A tyrosine, the only one in the binding site, stood on a helix near the target's N-terminus, offering both an aromatic face and a hydroxyl group. The target was a bacterial response regulator containing a CheY-like receiver domain and a GGDEF domain, and its partner was a helical minibinder of 93 residues. None of these binders was made or assayed; their structures and binding effects were all computed.

Target sequence: MARILIVEDNPDNLALMRYLLQSFGHDTLAAQDGEEGVAQAEAETGLDLILCDVHLPNMDGYAVAQWLKAHPRLRQIPLVAVTALAMVGDRERVLAAGFDGYLAKPIAPRTFVGQVEAFLPAAPAGQDAGLASAAAKPPATASDPRPEMPTESARILVVDDCATNRSLAEATLKPFGYRVTLAARVAEALEILARQPFDLILSDLQMPDDDGFHFLATLKADTRLRRLPFVLISSSVWGTQDRKRALALGAAAFLLRPIDPRRLLAEISSCLTETPE

Starting binder: SKEEAKELVKEALEIINEMLEEDDELSEEEALERFKTAFDLLAEAAKLLNPADALVIVAAAFYISVYEKEGGDPKETAEEVKFWLEAFERKSN

Here is the predicted structure of the unmutated complex.
Amino acid sequence: MARILIVEDNPDNLALMRYLLQSFGHDTLAAQDGEEGVAQAEAETGLDLILCDVHLPNMDGYAVAQWLKAHPRLRQIPLVAVTALAMVGDRERVLAAGFDGYLAKPIAPRTFVGQVEAFLPAAPAGQDAGLASAAAKPPATASDPRPEMPTESARILVVDDCATNRSLAEATLKPFGYRVTLAARVAEALEILARQPFDLILSDLQMPDDDGFHFLATLKADTRLRRLPFVLISSSVWGTQDRKRALALGAAAFLLRPIDPRRLLAEISSCLTETPE
Amino acid sequence: SKEEAKELVKEALEIINEMLEEDDELSEEEALERFKTAFDLLAEAAKLLNPADALVIVAAAFYISVYEKEGGDPKETAEEVKFWLEAFERKSN
Repeated sequence: MARILIVEDNPDNLALMRYLLQSFGHDTLAAQDGEEGVAQAEAETGLDLILCDVHLPNMDGYAVAQWLKAHPRLRQIPLVAVTALAMVGDRERVLAAGFDGYLAKPIAPRTFVGQVEAFLPAAPAGQDAGLASAAAKPPATASDPRPEMPTESARILVVDDCATNRSLAEATLKPFGYRVTLAARVAEALEILARQPFDLILSDLQMPDDDGFHFLATLKADTRLRRLPFVLISSSVWGTQDRKRALALGAAAFLLRPIDPRRLLAEISSCLTETPE
Repeated sequence: SKEEAKELVKEALEIINEMLEEDDELSEEEALERFKTAFDLLAEAAKLLNPADALVIVAAAFYISVYEKEGGDPKETAEEVKFWLEAFERKSN
């Protein structure tokens, strides 16, 4: 069992990393920006490892590394970068900044815990380091923050002809406090919209007998509904062209399948906090 | 409740383990039927969980939905689903 600080500004990535590490018996601490990260590292005793996203607002991961490696106590703690693999030379830059290693984003759930454990001090070959204390120290002591929405739950209309897609959207959104209504066709969705208010529409682009662009255009022509954020989802290989068209028609966002539930949640939240012009 | 969700997840995991334990290749029809049953159990379980736990279960259900749409190797999908469900069970116990 290890005590691991995670510095990650994306709350869903942070929650996933915490969940995975906790399921293998590790204690986790969380920080959502670099300043919080260094403050927590300084306040804590007994940290065994720090995971730090390179791309953080304000105090970025390179600045965090410089600060930690200048600190006489904290410089001894393994510091592992979490970074996207898109950049040539990123490995060299990360190591030059003082990181002891790096992990690529998106994290690979099957291998993530093992990769982190490889950086832990005193992780001898042939021992189950993740099992040593899991049974004695339950992580159930309210270490998981429950997201609490402070206001009335947003009402989302999901329009998709595929029952599996509708069920997955519902299962993804409802635990986060959203009120979800499902429709299998555009005609059904329009009937529902005539009877009750919504805060966002999530619609598939390709449906039998229906066209998501036509649905969007219909809503934009209605003075009562045209300000509703409209999110389009597409399986089309022509996604770049369809995305440009969707945004030009007034869609709030355009998403390509397959859609990671974490990305869907982030996009919905973003669209709900934006004010239409 | 969380206890109801744990039972649903356990039932889904039993289905997944049975798929992985078969030596012979499952037909596409057999794999889809078993995956759909597991998917329905997981979708219901997720709605009974707090957001952090639900996200893990929905991740497993997502892999099933991708298989349903795109096909592929059912044992590869089953392995991924199993990983997520076992992570949930370890944290819950």

Each round applied one or two mutations to the parent, meaning the best design up to that point.

Round 1 made F62K in the binder's helix 3. The starting design could not be placed reliably on the target, so the phenylalanine's partners were unknown. The binder with F62K was expected to bind less avidly than the parent. Its placement was also uncertain, leaving no contacts to explain the loss, and F62 stayed.

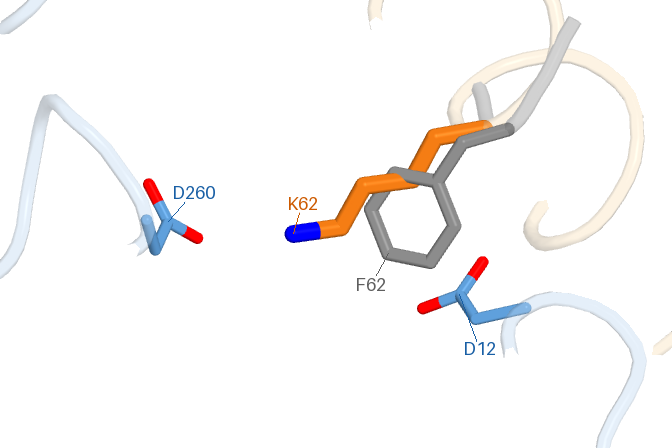
F62K near target D12 and D260, with the old binder laid onto the new pose, the old side chain gray, the new one orange and target residues blue. These views use one predicted model apiece and draw its polar contacts as dashes; the text counts only contacts that most of the models share.

Round 2 made W84L in helix 4, where the tryptophan likewise had no assignable partners. Against the parent, predicted binding was far stronger. The binder now took a defined position, with L84 resting on target P109. A compact aliphatic side chain may have fitted against the proline ring where the bulky indole could not. This variant became the parent.

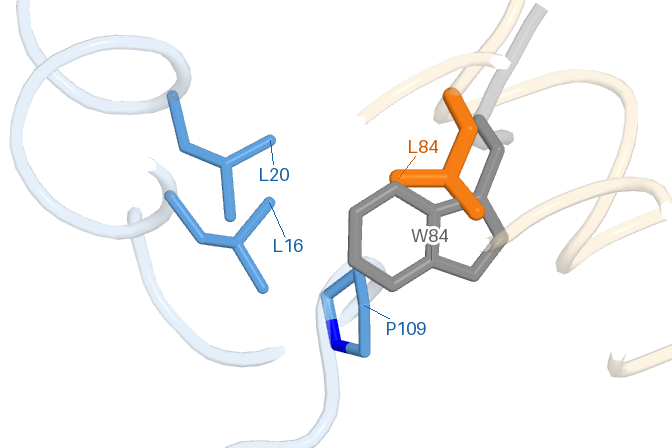
W84L with target L16, L20 and P109.

Round 3 combined F39Y in helix 2 with Y63I in helix 3. F39 had lain against target T164, S167 and L168, while Y63 had grazed target P109. The pair was predicted to be highly detrimental to binding and was dropped. No reliable complex emerged. Burying a new hydroxyl or losing a ring could each have been costly, but the effects could not be separated.

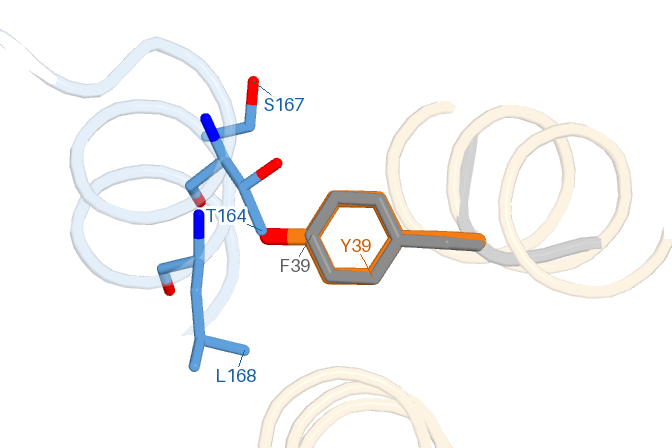
F39Y with target T164, S167 and L168, the variant laid onto the parent's pose.

Round 4 paired K69Q in helix 3 with K91M in helix 4. K69 had hydrogen-bonded to target N165 while sitting near the like charge of target R257. K91 had leaned on target Y19 and S23 and hydrogen-bonded to Q22. All told, the variant was modelled to bind far more strongly, and both mutations were carried forward.

Q69 brushed target R257 and P258, and M91 lay across target Y19, Q22, S23, A136, K137 and P138. Elsewhere, binder A52 met target Y19, and binder R90 gained a hydrogen bond to target S23. Relief of charge repulsion and better nonpolar packing were both plausible causes, though neither mutation was tried alone.

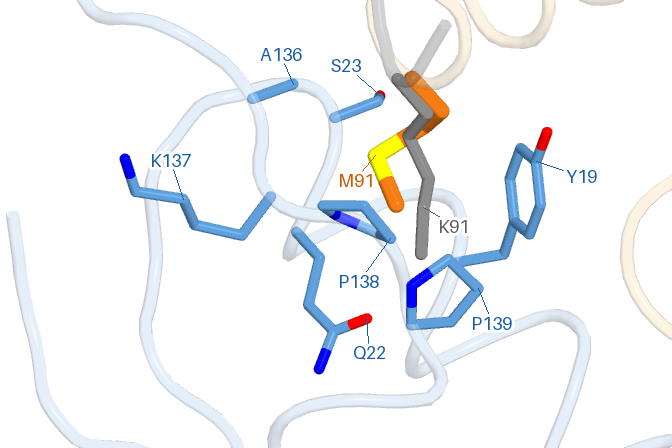
K91M with target Y19, Q22, S23 and A136 through P139.

Round 5 made A43L in helix 2 and L55E in helix 3. A43 had just reached target S167 and A171, whereas L55 had nestled among target D12, L16, F176 and R262. The mutations sharply weakened predicted binding and were discarded. The binder no longer had a dependable placement. Leucine may have crowded a tight spot, or glutamate may have been ill suited to nonpolar neighbors and the acidic D12.

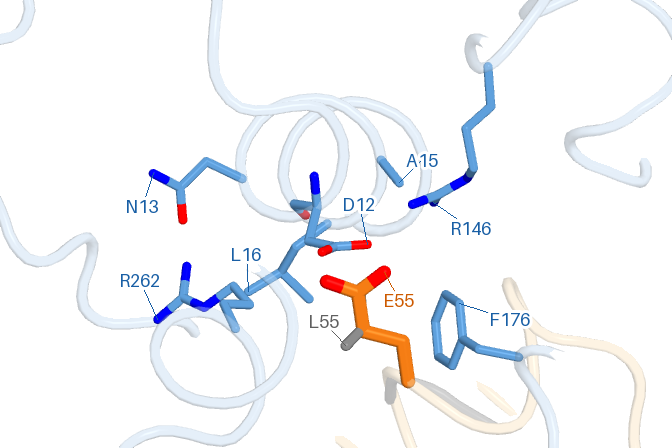
L55E with target residues including D12, L16, F176 and R262, the variant laid onto the parent's pose.

Round 6 made E79R in helix 4, reversing the charge of a residue that lay against target R110. The variant's computed affinity was roughly maintained, and the parent stood. R79 still touched R110, which suggested that this contact depended little on charge.

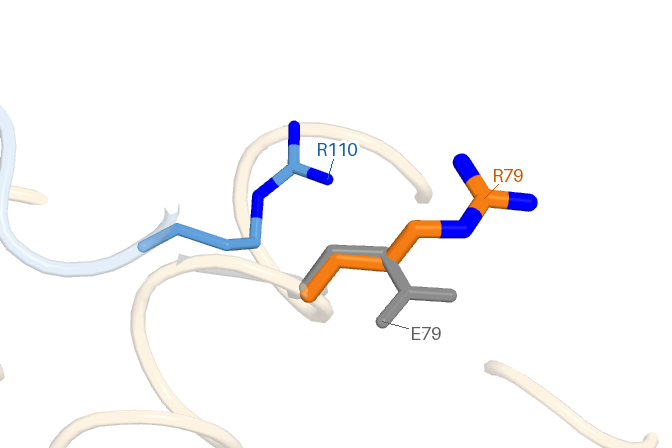
E79R with target R110.

Round 7 made L55I, exchanging the leucine among target D12, L16, F176 and R262 for its isomer. The resulting binder was expected to bind less avidly than the parent. I55 kept F176 and R262 but lost D12 and L16, and binder A52 parted from target Y19. Since the side chains are similarly hydrophobic, shape was the likely cause: isoleucine branches closer to the backbone. L55 stayed.

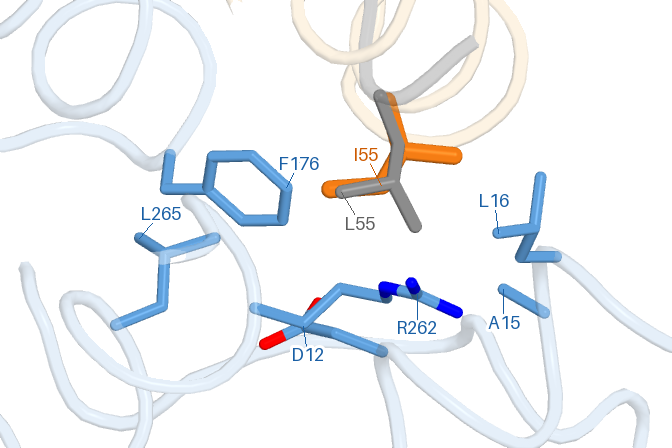
L55I with target D12, A15, L16, F176, R262 and L265.

Round 8 made F39S, replacing the ring that covered target T164, S167 and L168. Against the parent, modelled binding was far weaker, and F39 was retained. The variant could not be positioned with confidence, probably because serine was too small and polar to cover that stretch of target helix.

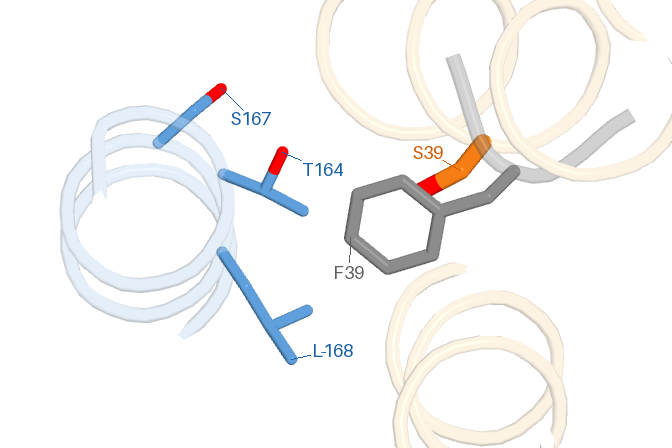
F39S with target T164, S167 and L168.

Round 9 made A46F in helix 2, where alanine had lightly touched target A171 and P175. In this binder, the mutation was predicted to be severely detrimental, so A46 stayed. No trustworthy arrangement of the chains remained. A methyl group already reached the target here, so a phenyl ring presumably had too little room.

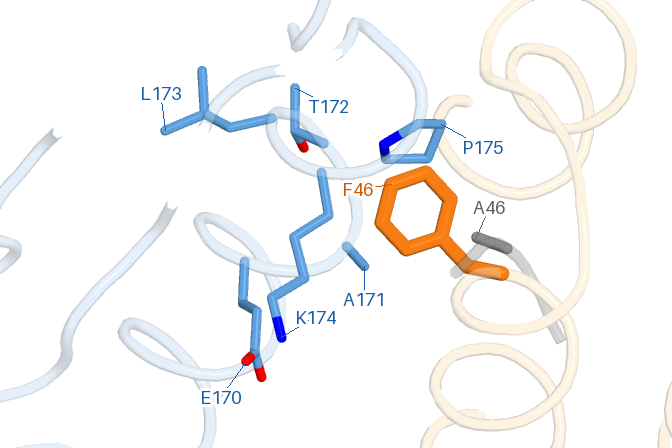
A46F with target E170 through P175, the variant laid onto the parent's pose.

Round 10 made A59Q in helix 3, at an alanine with no consistent target partner. Overall, the variant was predicted to bind more strongly, and it became the parent. Q59 hydrogen-bonded to D260 in a target loop. Glutamine apparently spanned a gap that alanine could not, offering its amide as a donor to the carboxylate.

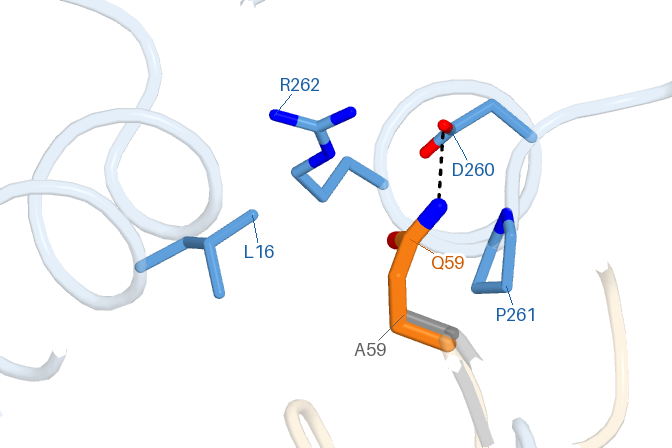
A59Q with target L16, D260, P261 and R262.

Round 11 made F39E, again replacing the ring against target T164, S167 and L168. The mutation greatly weakened computed binding and was not kept. E39 held only T164, and binder K47, V58 and F62 lost their respective contacts with target K174, T172 and L168. As with serine, a polar replacement seemed unable to stand in for the ring, and the surrounding interface loosened.

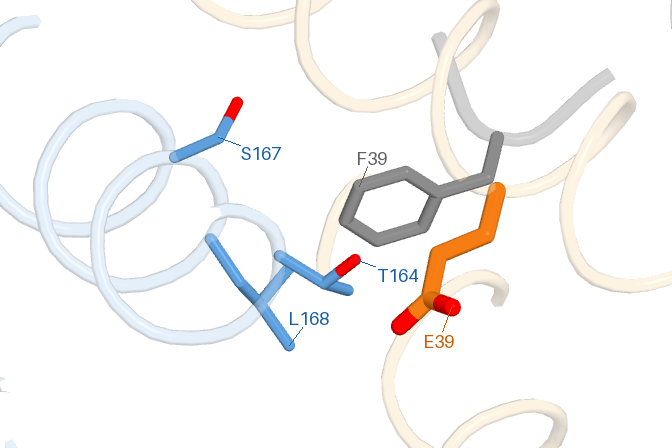
F39E with target T164, S167 and L168.

Round 12 made D53L in helix 3. The aspartate had rested against target Y19 and hydrogen-bonded to it. The variant's predicted affinity decreased, so D53 stayed. L53 found no lasting partner. Binder A52 also left target Y19, binder E76 lost its salt bridge to target R110, and binder R90 lost its bond to the backbone of target S23. Leucine's side chain cannot accept a hydrogen bond, and the link to the tyrosine may have steadied this whole region.

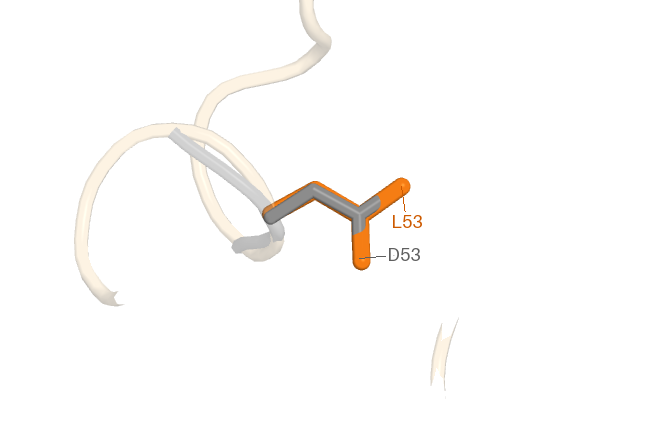
D53L, the old binder laid onto the new pose, with no target residue near enough to draw.

Round 13 combined F88M and R90E in helix 4. F88 had skimmed target Y19, while R90 had lain against target F24 and hydrogen-bonded to S23, including its backbone. This binder was expected to bind far less avidly than the parent and was set aside. Neither new residue held a steady contact, binder A52 and D53 lost their interactions with Y19, and binder M91 left target Q22. Removing arginine's hydrogen-bond donors was a plausible cause, but F88M could also have contributed.

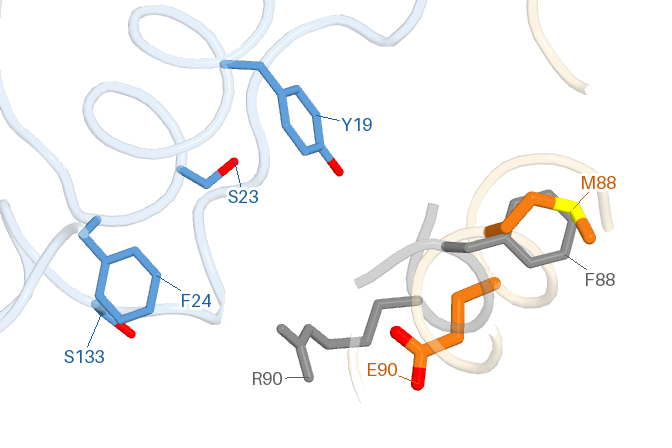
R90E and F88M with target Y19, S23, F24 and S133.

Round 14 made Q59K, replacing the amide bonded to target D260. Against the parent, predicted binding was weaker, and Q59 stayed. K59 formed a salt bridge with D260, but binder A52, L55 and Y63 lost their respective contacts with target Y19, D12 and P109. The ion pair apparently did not repay the disturbed packing.

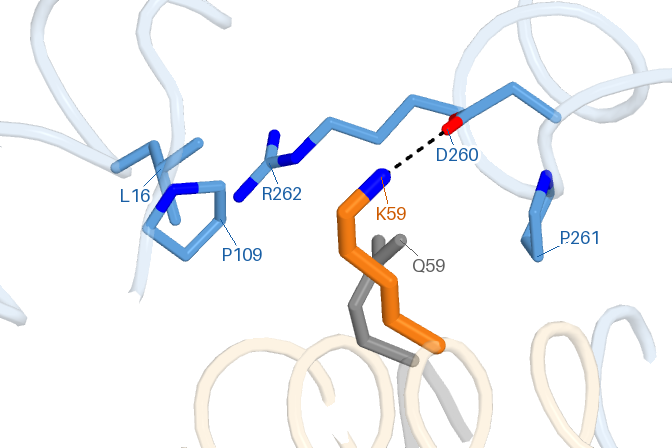
Q59K with target L16, P109, D260, P261 and R262.

Round 15 made Q59Y at the same partner of target D260. The mutation was predicted to be detrimental to binding and was dropped. Y59 lay against target L16, D260, P261 and R262 and hydrogen-bonded to D260 and R262, while binder R90 lost a hydrogen bond to target S23. These contacts did not readily explain the result, although tyrosine, like lysine, may have reached far enough to shift the binder.

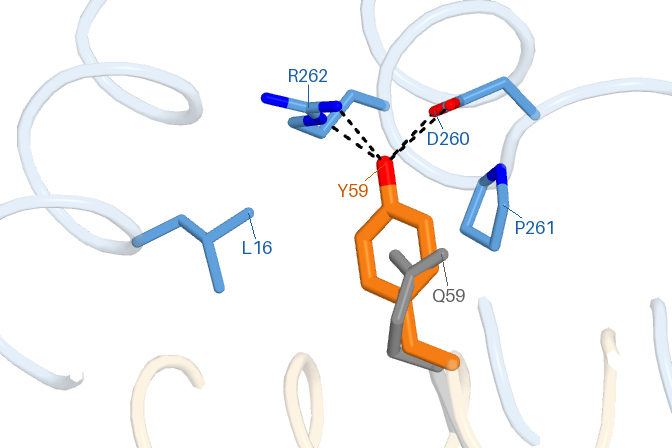
Q59Y with target L16, D260, P261 and R262.

Round 16 paired L55I with F62V. In this parent, L55 had touched target D12 and R262, and F62 had spanned target L168 and the loop from P258 to P261. All told, the variant was computed to bind far more weakly, and the parent stood. I55 met target F176, P261 and R262, V62 kept only L168 and P261, and binder Q59 lost its bond to target D260. L55I alone had cost less, albeit in an earlier parent, so shrinking F62 probably added to the loss.

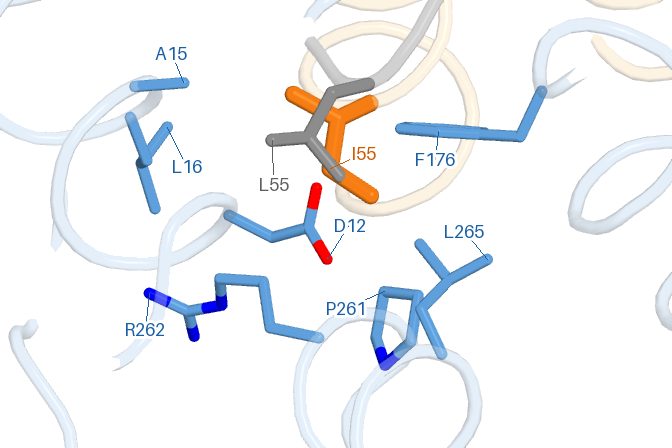
L55I with target D12, A15, L16, F176, P261, R262 and L265.

Round 17 combined K47I in helix 2 with L55Y. K47 had run along target E170, A171 and K174, forming a salt bridge with E170, and L55 had touched target D12 and R262. The mutations greatly weakened modelled binding, and neither was kept. I47 retained only packing against E170. Y55 reached target D12, F176, R262 and L265, binder Q59 gained target P261, and binder Y63 left target P109. The lost salt bridge, the added bulk at position 55, or both could have been responsible.

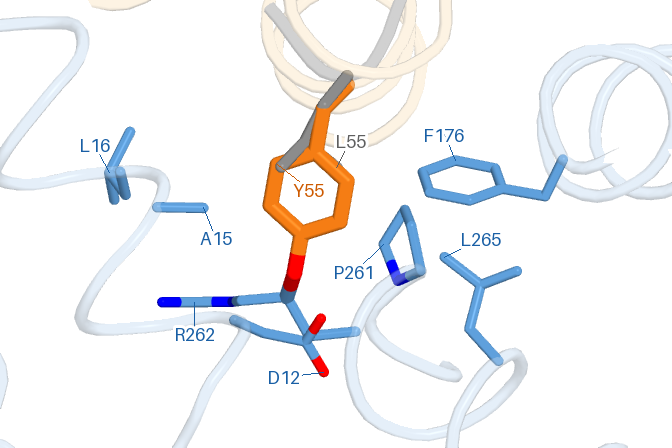
L55Y with target D12, A15, L16, F176, P261, R262 and L265.

The best design overall was the round 10 variant, carrying A59Q, K69Q, W84L and K91M. It was predicted to bind far more strongly than the starting binder, through a confidently modelled interface.

Final binder: SKEEAKELVKEALEIINEMLEEDDELSEEEALERFKTAFDLLAEAAKLLNPADALVIVQAAFYISVYEQEGGDPKETAEEVKFLLEAFERMSN

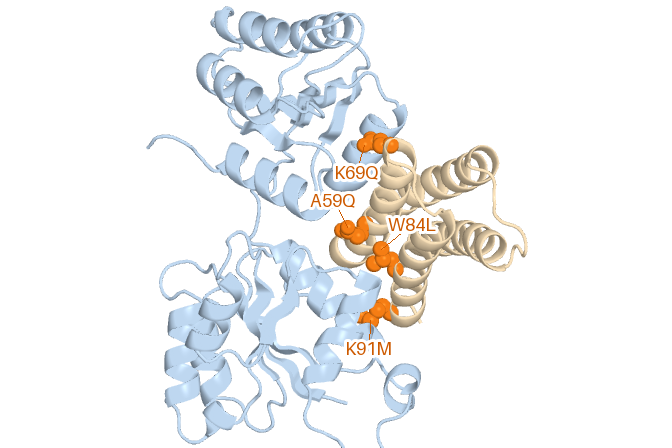
The whole final complex, with the target pale blue, the binder pale orange and side chains that differ from the start shown as orange spheres.

For this target, the predictions favored closely fitted nonpolar side chains on the binder: phenylalanine at 39 against target T164, S167 and L168, phenylalanine at 62 across target L168 and the P258 to P261 loop, leucine at 55 beside target D12 and R262, and leucine rather than tryptophan at 84 on target P109. Among polar contacts, they favored aspartate at 53 for target Y19 and glutamine at 59 for target D260. Support for binder Q69 by target N165, M91 on target Y19, K47 by target E170 and R90 by target S23 came only from paired mutations and was less certain. Binder position 79 tolerated either charge.

The predictions disfavored small or charged replacements for binder F39 and F62, a large ring at 46, altered branching at 55, a nonpolar residue at 53, and lysine or tyrosine at 59. At that last position, a salt bridge or a broader footprint came with contacts lost elsewhere, so the favored side chain was the one that reached its partner while leaving the rest of the interface in place.